# Mutating a minibinder against a SEL1-like repeat protein

The starting design is a 94-residue helical minibinder that lies against a SEL1-like repeat protein from Butyricicoccus, mainly through its second and fifth helices. All structures and binding effects here are predictions, not measurements, and may be mistaken.

Target, possibly a single domain: MKHINPGEQFRIPMDAVEDDVEKSGNKRLKTIWEKIQQEQDVDAMEYMSLAYIYGNSGLPASLEKGIGFLHLAAQGGCTTAQHYMADCYAYGIGVPQNIGLACRYYRLSTQDSDDELRETARRQLERLQTY

Starting binder: MSESARRARRILNEPFDDDEISDEAYFGKKFLRRFVLVYEDDDELVDLFYEVAENFDPDDLRDAVKEVLSEFGLDIDDAKDAYYDYRRRRRRRR

This is the structural model for those sequences.
């Protein structure tokens, strides 16, 4: 698989998320969820990923849903999320390790405005693109 | 950005030595790093985040961060909202 379209592997269970958000009673989270649905807001996707990974804002903790939103943000061009997905693939965090995908995401993330994330991505590319 | 904030950002972004870090520890470090970015002008808060990053087991970072925030009258939702707004402003600029 040479394409960087793993979004087809990370289906977000939309009805379950809608139910989680409604049960949370959290108005900010509901606004975030609406921005994801209506605007495909990649920063809202990252917000949702954080909320699910740690189970805050009234959400039940779910690493699977959290990484799903993180991946959706990365697919949408969020360079910070691309860096985090690269780490996930490089170290097998929440997904099976995949060095090829890690390198592709690190390369995309070198457009991030955070100079330390860019430098780390370049160092990881050098390390992982061995021989 | 203060020296403390710069150091905290770097430490919280350092690569792992191997595949031995847990999922919670990894995301705990990235979670904390987001707050260092948002609160970078508050040296006392950043120093506490840095101490948490240095002294706590990575698996305990989430709860330690919540305690630090609460000492400043903040909760996790306040910090996440501030980070979202920070990110939206940066995305809108070109």
């Amino acid at each position: 698989m040479k394409h960087i379209n793993p979004g087809e592997q990370f289906r977000i269970p939309m009805d379950a998320v809608e139910d989680d958000v409604e049960k949370s009673g959290n108005k900010r989270l509901k606004t975030i969820w609406e921005k994801i649905q209506q605007e495909q807001d990649v920063d809202a996707m990252e917000y949702m990923s954080l909320a699910y990974i740690y189970g805050n804002s009234g959400l039940p903790a779910s690493l699977e849903k959290g990484i799903g939103f993180l991946h959706l943000a990365a697919q949408g061009g969020c360079t910070t999320a691309q860096h985090y997905m690269a780490d996930c693939y490089a170290y097998g965090i929440g997904v099976p390790q995949n060095i090829g995908l890690a390198c592709r995401y690190y390369r995309l993330s070198t457009q991030d405005s955070d100079d330390e994330l860019r430098e780390t991505a370049r160092r990881q590319l050098e390390r992982l693109q061995t021989y | 950005m203060s020296e403390s904030a710069r150091r905290a950002r770097r430490i919280l972004n350092e690569p792992f030595d191997d595949d031995e870090i847990s999922d919670e520890a990894y995301f705990g470090k990235k979670f904390l790093r987001r707050f260092v970015l948002v609160y970078e002008d508050d040296d006392e808060l950043v120093d506490l985040f840095y101490e948490v990053a240095e002294n706590f087991d990575p698996d305990d970072l989430r709860d330690a961060v919540k305690e630090v925030l609460s000492e400043f009258g903040l909760d996790i939702d306040d910090a996440k909202d501030a980070y979202y707004d920070y990110r939206r402003r940066r995305r809108r600029r070109r």

On binder helix 2, Phe27 sits among target Ile53, Leu63, Ile67, Leu70 and Ile93. Helix 5 runs past target Tyr47 and forms salt bridges with target Arg28, Asp41 and Asp43, while helix 1 reaches an acidic stretch around target Asp114.

Each mutant is made from, and compared with, the baseline, the best design so far. Mutations carry forward only when a mutant becomes the baseline. Residues belong to the binder unless marked as the target's.

## P15Q, E24L, G28M and F31S

Loop residue Pro15 grazes the target. On helix 2, Glu24 has no lasting contact, the Gly28 backbone hydrogen-bonds to target Tyr54, and Phe31 rests on target Leu50 and Tyr54. The mutant is predicted to be strongly deleterious, with no reliable placement on the target. Serine may strip away packing while methionine crowds a close approach.

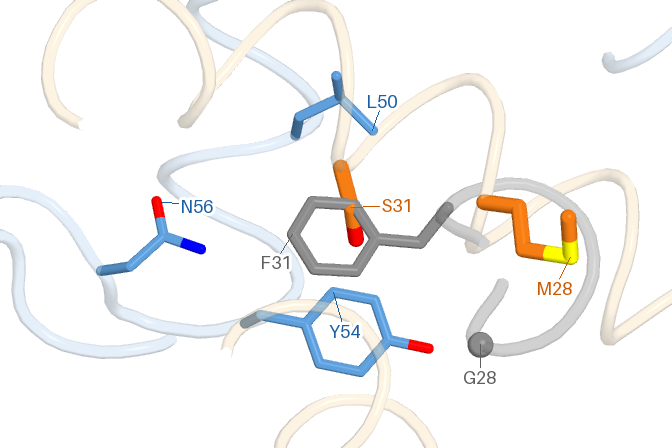
F31S and G28M on the baseline pose near target Leu50, Tyr54 and Asn56, with old side chains gray, new ones orange and target residues blue. Only one of the repeated predictions is pictured each time, with dashes for its possible hydrogen bonds; some don't hold up in repeat predictions, and the text doesn't count them.

## F31H and R88Q

Phe31 covers target Leu50 and Tyr54, and Arg88 on helix 5 lies near the similarly charged target Lys35. The modelled interface improves, making this the baseline. His31 keeps both ring contacts, and Gln88 hydrogen-bonds to target Asp41 and Asp43. Relief of repulsion plausibly helps, though neither mutation is tested alone.

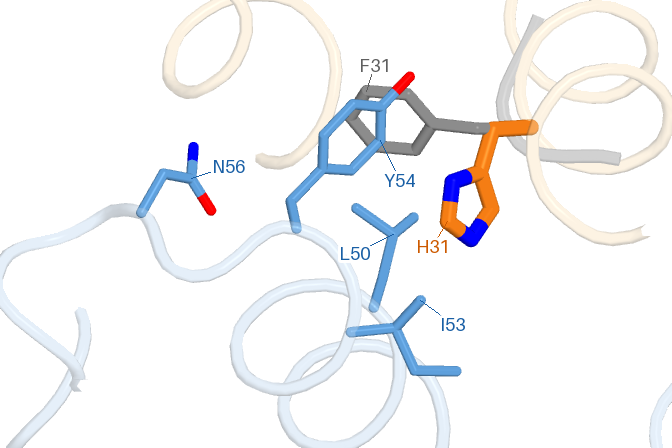
F31H beside target Leu50 and Tyr54.

## D19P and F27K

Loop residue Asp19 brushes the target, while Phe27 nestles among target Ile53, Leu63, Ile67 and Ile93. This pair is predicted to be very harmful, and no dependable complex emerges. Burying a charge in that hydrophobic pocket is a likely cost; proline may also distort the loop.

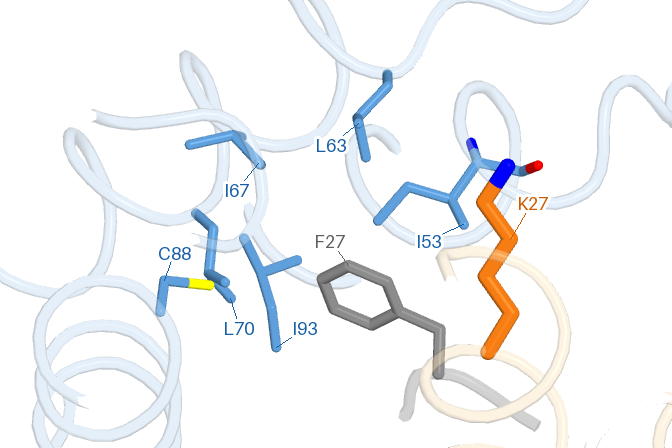
F27K on the baseline pose among target Ile53, Leu63, Ile67 and Ile93.

## D23F and D77K

Asp23 on helix 2 touches target Leu63, and Asp77 on helix 5 hydrogen-bonds to target Ser57. The modelled interface deteriorates sharply, leaving the binder's position uncertain. Lysine cannot accept a hydrogen bond as aspartate does, and phenylalanine may be too bulky; either could be responsible.

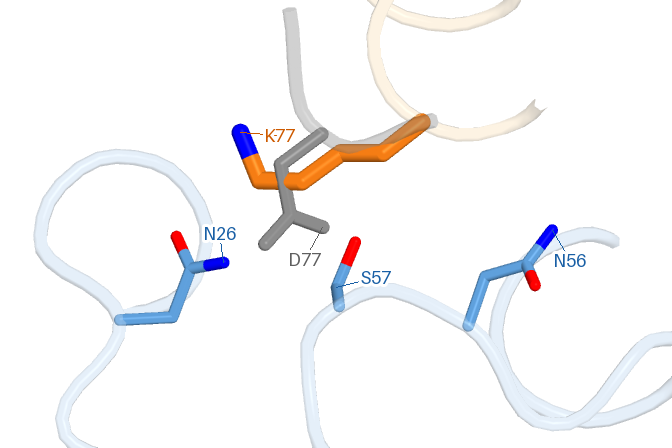
D77K near target Asn56 and Ser57.

## Y26Q and K80R

Tyr26 on helix 2 lies against target Asp87 and Ile93, hydrogen-bonding to the former. Lys80 on helix 5 crosses target Tyr47, Leu50 and Ala51 and bonds to target Asn56 and Ser57. Together the mutations are predicted to be highly deleterious. Gln26 retains only target Ile93, and Arg80 loses the bond to target Asn56, suggesting a looser fit at both sites.

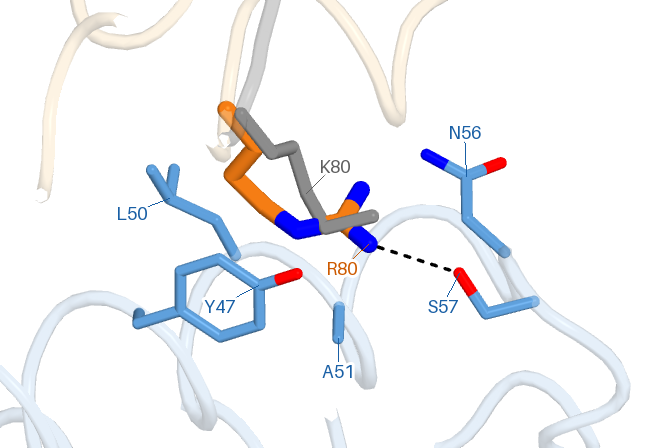
K80R with target Tyr47, Leu50, Asn56 and Ser57.

## Y26F and R87Y

Tyr26 hydrogen-bonds to target Asp87, and Arg87 on helix 5 forms a salt bridge with target Asp43. The prediction is a severely harmful change, without a trustworthy bound arrangement. Removing both polar interactions, or putting a ring at position 87, might be the cause.

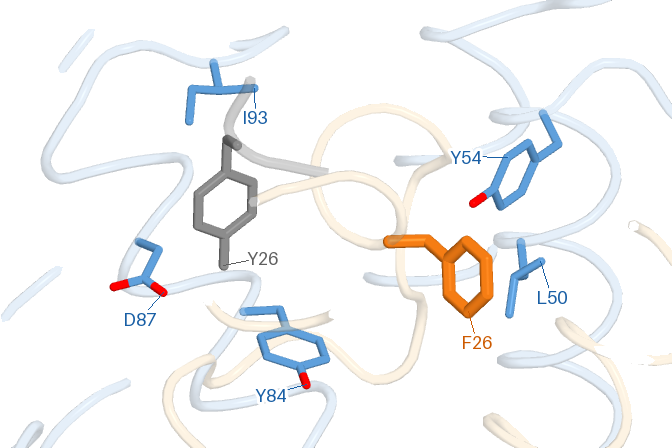
Y26F on the baseline pose near target Asp87 and Ile93.

## Y26W and Y84R

Tyr26 contacts target Asp87 and Ile93. On helix 5, Tyr84 fits against target Ile32, Asp43, Ala44 and Tyr47 and hydrogen-bonds to target Asp41. Replacing both is predicted to be strongly deleterious, and the binder cannot be placed reliably. Tryptophan may be oversized, and arginine probably substitutes poorly for a packed ring.

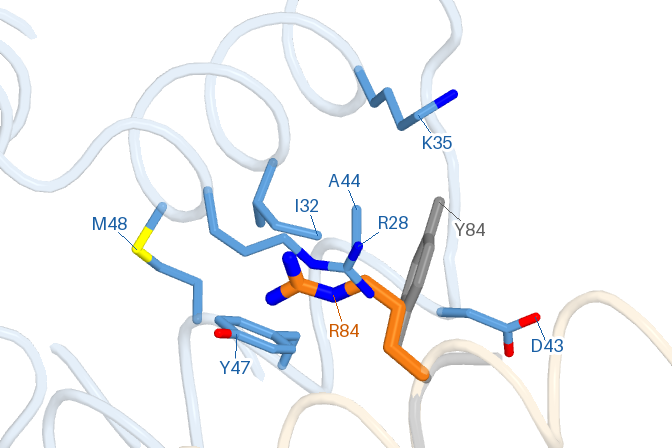
Y84R on the baseline pose near target Ile32, Ala44 and Tyr47.

## I76K and Y83M

On helix 5, Ile76 leans on target Tyr54 and Asn56, and Tyr83 touches and hydrogen-bonds to target Glu46. Here the modelled interface deteriorates greatly. Lys76 keeps only target Asn56, and Met83 finds no stable partner. Phe27 and His31 also trade some contacts for others, so the disturbance may spread to helix 2.

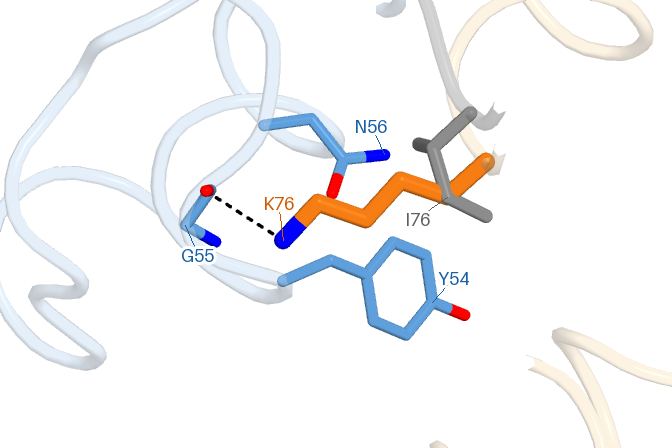
I76K beside target Tyr54 and Asn56.

## I21V, Y26F, F56E and Q88E

In the loops, Ile21 touches target Tyr91 and Phe56 has no regular partner. Tyr26 bonds to target Asp87, and Gln88 to target Asp41 and Asp43. The set is predicted to be neutral, so the baseline stands. Val21 adds target Ile93, Phe26 packs against target Asp87, Cys88 and Ile93, and Glu88 pairs with target Lys35. The Tyr26 hydroxyl appears dispensable, which casts suspicion on R87Y in the earlier Y26F mutant.

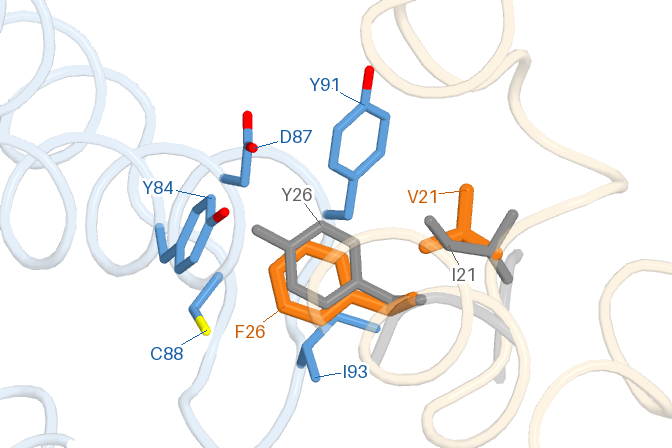
Y26F and I21V with target Asp87, Cys88, Tyr91 and Ile93.

## R9M and R33Q

Arg9 on helix 1 forms a salt bridge with target Glu116; Arg33 on helix 2 forms one with target Asp114 and touches target Leu117. Their replacement is predicted to be harmless, without displacing the baseline. Met9 only skims target Glu116 and Gln33 disengages, so these bridges probably contribute little.

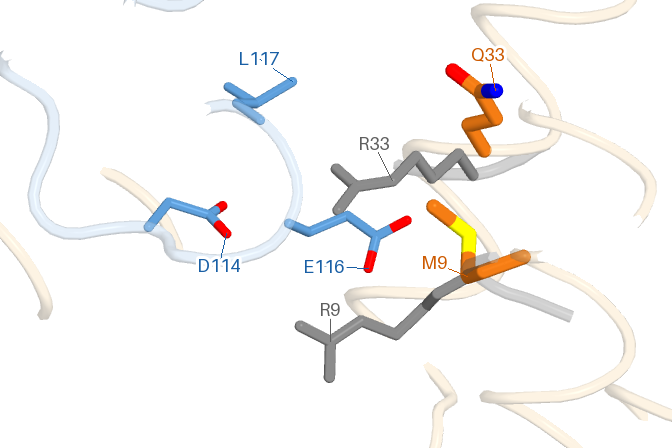
R33Q and R9M near target Asp114, Glu116 and Leu117.

## R33E, D81E, Y83L and R91E

Arg33 pairs with target Asp114. Along helix 5, Asp81 engages target Arg28 and Tyr47, Tyr83 target Glu46, and Arg91 target Asp43. The modelled interface fares about the same, and the baseline stays. Glu81 preserves aspartate's interactions, while the other three largely let go. New salt bridges from Arg87 to target Glu46 and Arg92 to target Asp43 may compensate.

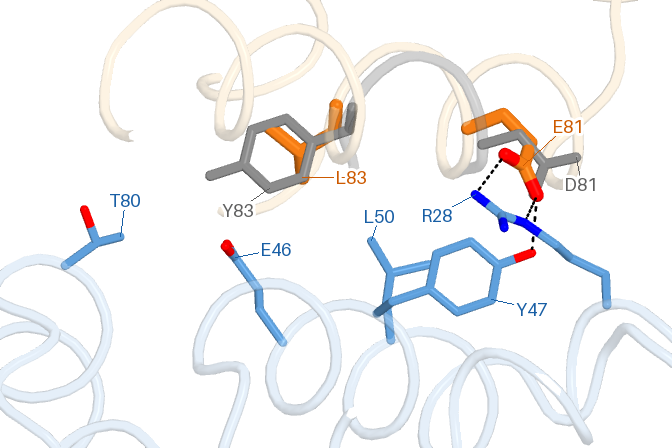
D81E and Y83L with target Arg28, Glu46 and Tyr47.

## N13K and Y26G

The backbone of Asn13 on helix 1 hydrogen-bonds to target Thr120, and Tyr26 covers target Asp87 and Ile93. A strongly harmful effect is predicted. Lys13 merely grazes target Glu119, and Gly26 holds no contact. Glycine removes the packing side chain and may also weaken helix 2, though N13K could share the blame.

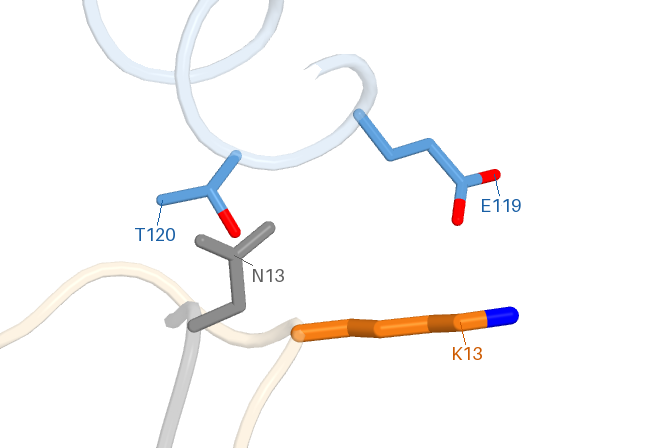
N13K near target Glu119 and Thr120, with the baseline binder overlaid on the new pose.

## D19E and R87E

Asp19 lightly touches target Tyr91, Gln97 and Arg127, and Arg87 pairs with target Asp43. These mutations are predicted to be neutral and are not kept. Glu19 has no steady partner, and Glu87 sits against target Asp43 despite their like charges. The contacts do not explain this tolerance.

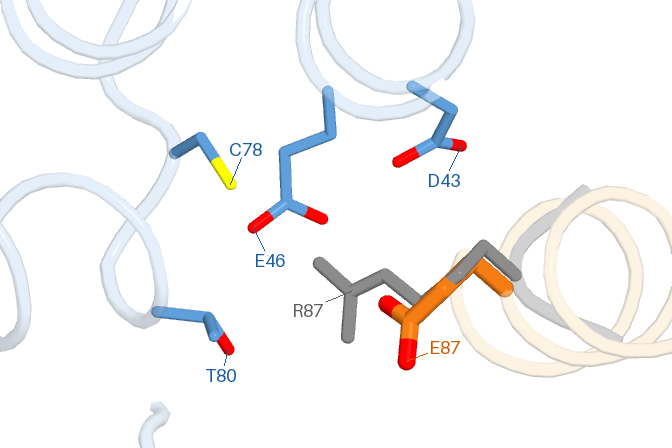
R87E near target Asp43 and Glu46.

## D23S, Y26H, H31Y and Y84F

Asp23 touches target Leu63, Tyr26 target Asp87 and Ile93, and His31 target Leu50 and Tyr54; Tyr84 hydrogen-bonds to target Asp41. The combination is predicted to be deleterious. All four positions keep their packing, and Tyr31 adds hydrogen bonds, but His26 and Phe84 lack the tyrosines' bonds, and Phe27 parts from target Leu63. Helix 2 may shift, but no single cause stands out.

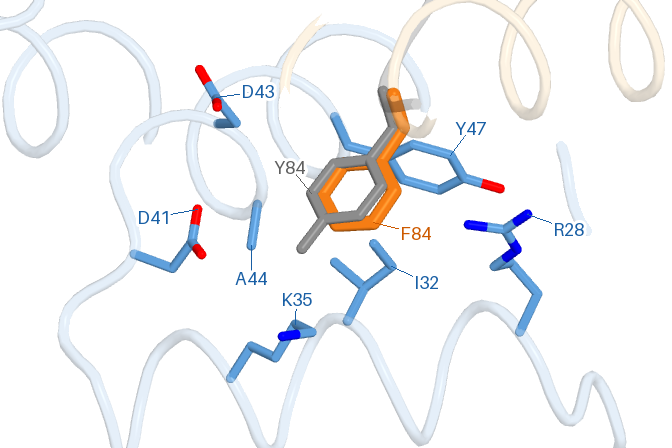
Y84F among target Ile32, Lys35, Asp41 and Tyr47.

## N13S, F27A, R33N and D81A

Asn13 bonds to target Thr120, Phe27 fills the hydrophobic pocket, Arg33 pairs with target Asp114, and Asp81 holds target Arg28 and Tyr47. The modelled interface deteriorates badly, with no convincing bound position. Since Arg33 has been replaceable, the emptied pocket and the missing acid at position 81 are likelier causes.

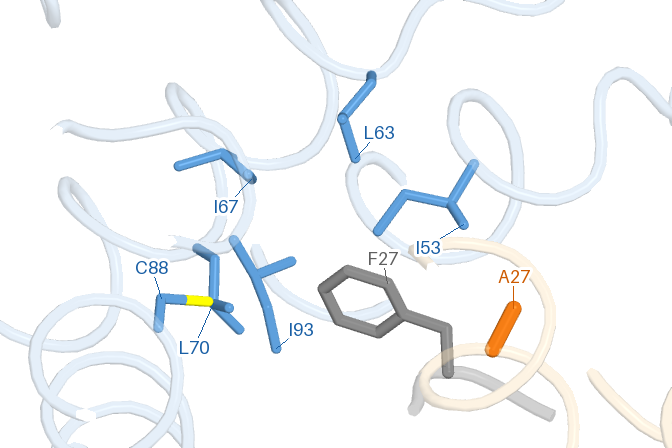
F27A on the baseline pose among target Ile53, Leu63, Ile67 and Ile93.

## D81Y and Y84N

Asp81 and Tyr84 both contact target Tyr47, the first also reaching target Arg28 and the second target Ile32 and Ala44. This mutant is predicted to be very harmful, and its placement is unresolved. Tyrosine cannot replace the salt bridge, and asparagine is probably too small and polar for the ring's site.

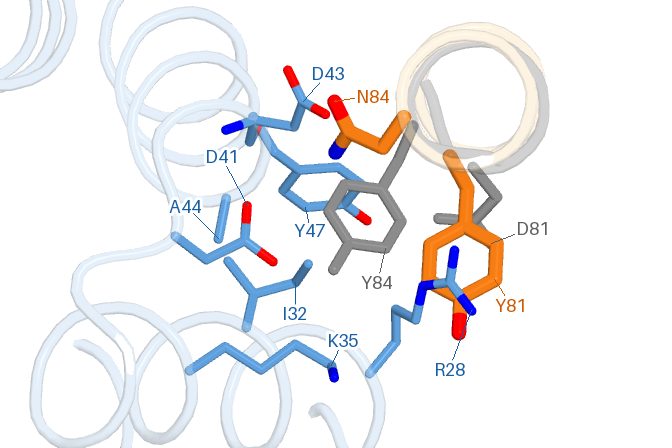
Y84N and D81Y on the baseline pose near target Arg28, Ile32 and Tyr47.

## Y26L, K30M, R62Y and K80L

Tyr26 bonds to target Asp87, Lys30 on helix 2 rests on target Tyr84, and Arg62 on helix 4 on target Tyr54. Lys80 spans target Tyr47, Leu50 and Ala51 and bonds to target Asn56 and Ser57. The set is predicted to be beneficial and becomes the baseline.

Leu26 packs against target Asp87, Cys88 and Ile93. Met30 and Leu80 preserve the lysines' packing, and Tyr62 keeps target Tyr54 while hydrogen-bonding to target Asn56. The lysines may have served mainly as hydrocarbon chains, a role nonpolar residues fill without the cost of removing water from a charge. The credit belongs to the group.

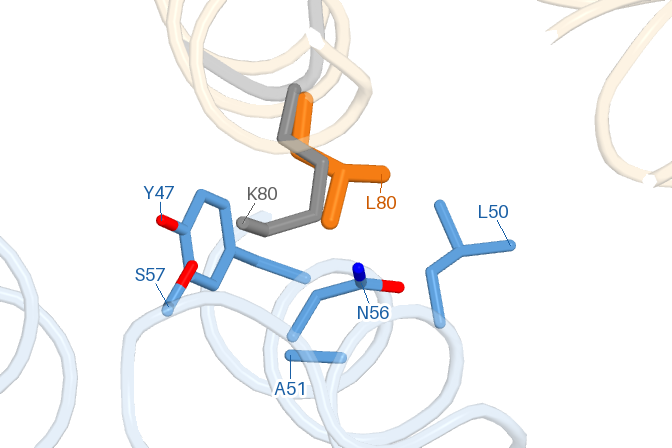
K80L against target Tyr47, Leu50, Ala51 and Asn56.

## Y50R and Y84F

Tyr50 on helix 3 has no persistent target contact. Tyr84 touches target Ile32, Asp43 and Ala44 and bonds to target Asp41. The pair is predicted to be helpful and joins the baseline. Arg50 stays unengaged, while Phe84 gives up the hydrogen bond and adds target Lys35 and Tyr47. The ring may settle better without its hydroxyl. However, Y84F also appeared in a mutant predicted to be deleterious, so context or Y50R may matter.

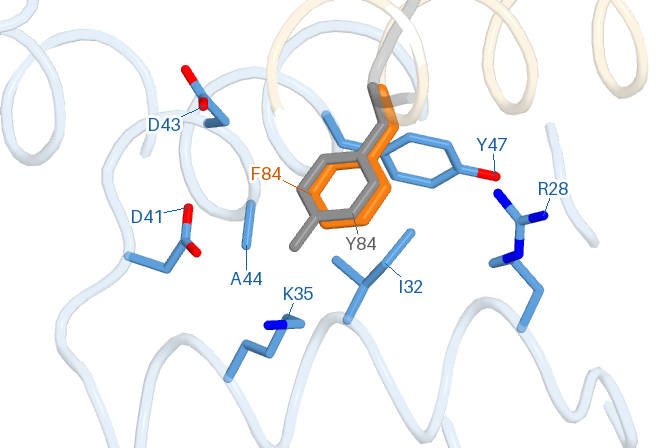
Y84F among target Ile32, Lys35, Ala44 and Tyr47.

## The resulting design

The best design carries Y26L, K30M, F31H, Y50R, R62Y, K80L, Y84F and R88Q. Its interface is confidently modelled and is predicted to be far better than the starting one.

Sequence: MSESARRARRILNEPFDDDEISDEALFGKMHLRRFVLVYEDDDELVDLFREVAENFDPDDLYDAVKEVLSEFGLDIDDALDAYFDYRQRRRRRR

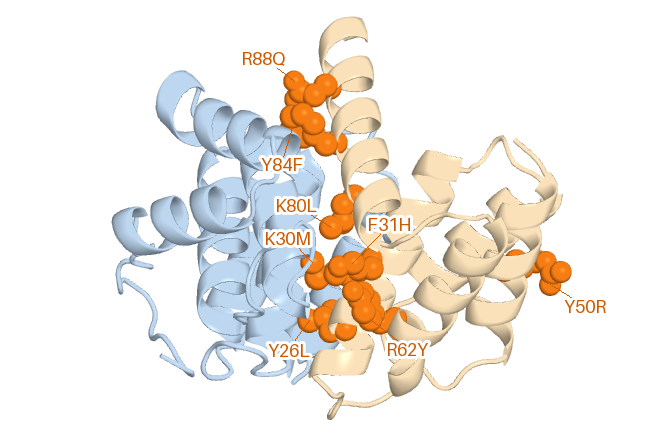
The whole complex, with the target pale blue, the binder pale orange and mutated side chains as orange spheres.

## What this target wants from a binder

The predictions favor hydrophobic packing from helices 2 and 5, although grouped mutations make each assignment an inference. Phe27 suits the pocket around target Ile53, Leu63, Ile67 and Ile93, and an aromatic ring at position 84 suits the site by target Ile32, Ala44 and Tyr47. The favored design supports these with nonpolar side chains at positions 26, 30, 76 and 80, and with the rings of His31 and Tyr62 against target Tyr54.

Among polar residues, the predictions favor an acid at position 81 facing target Arg28, aspartate at 77, and glutamine or glutamate at 88. The salt bridges from positions 9, 33, 87 and 91 appear negotiable. The changes to avoid, each seen in a mutant predicted to be strongly harmful, are charged or small residues at 27 and 84, glycine or glutamine at 26, serine at 31, lysine at 76 or 77, and loss of the acid at 81.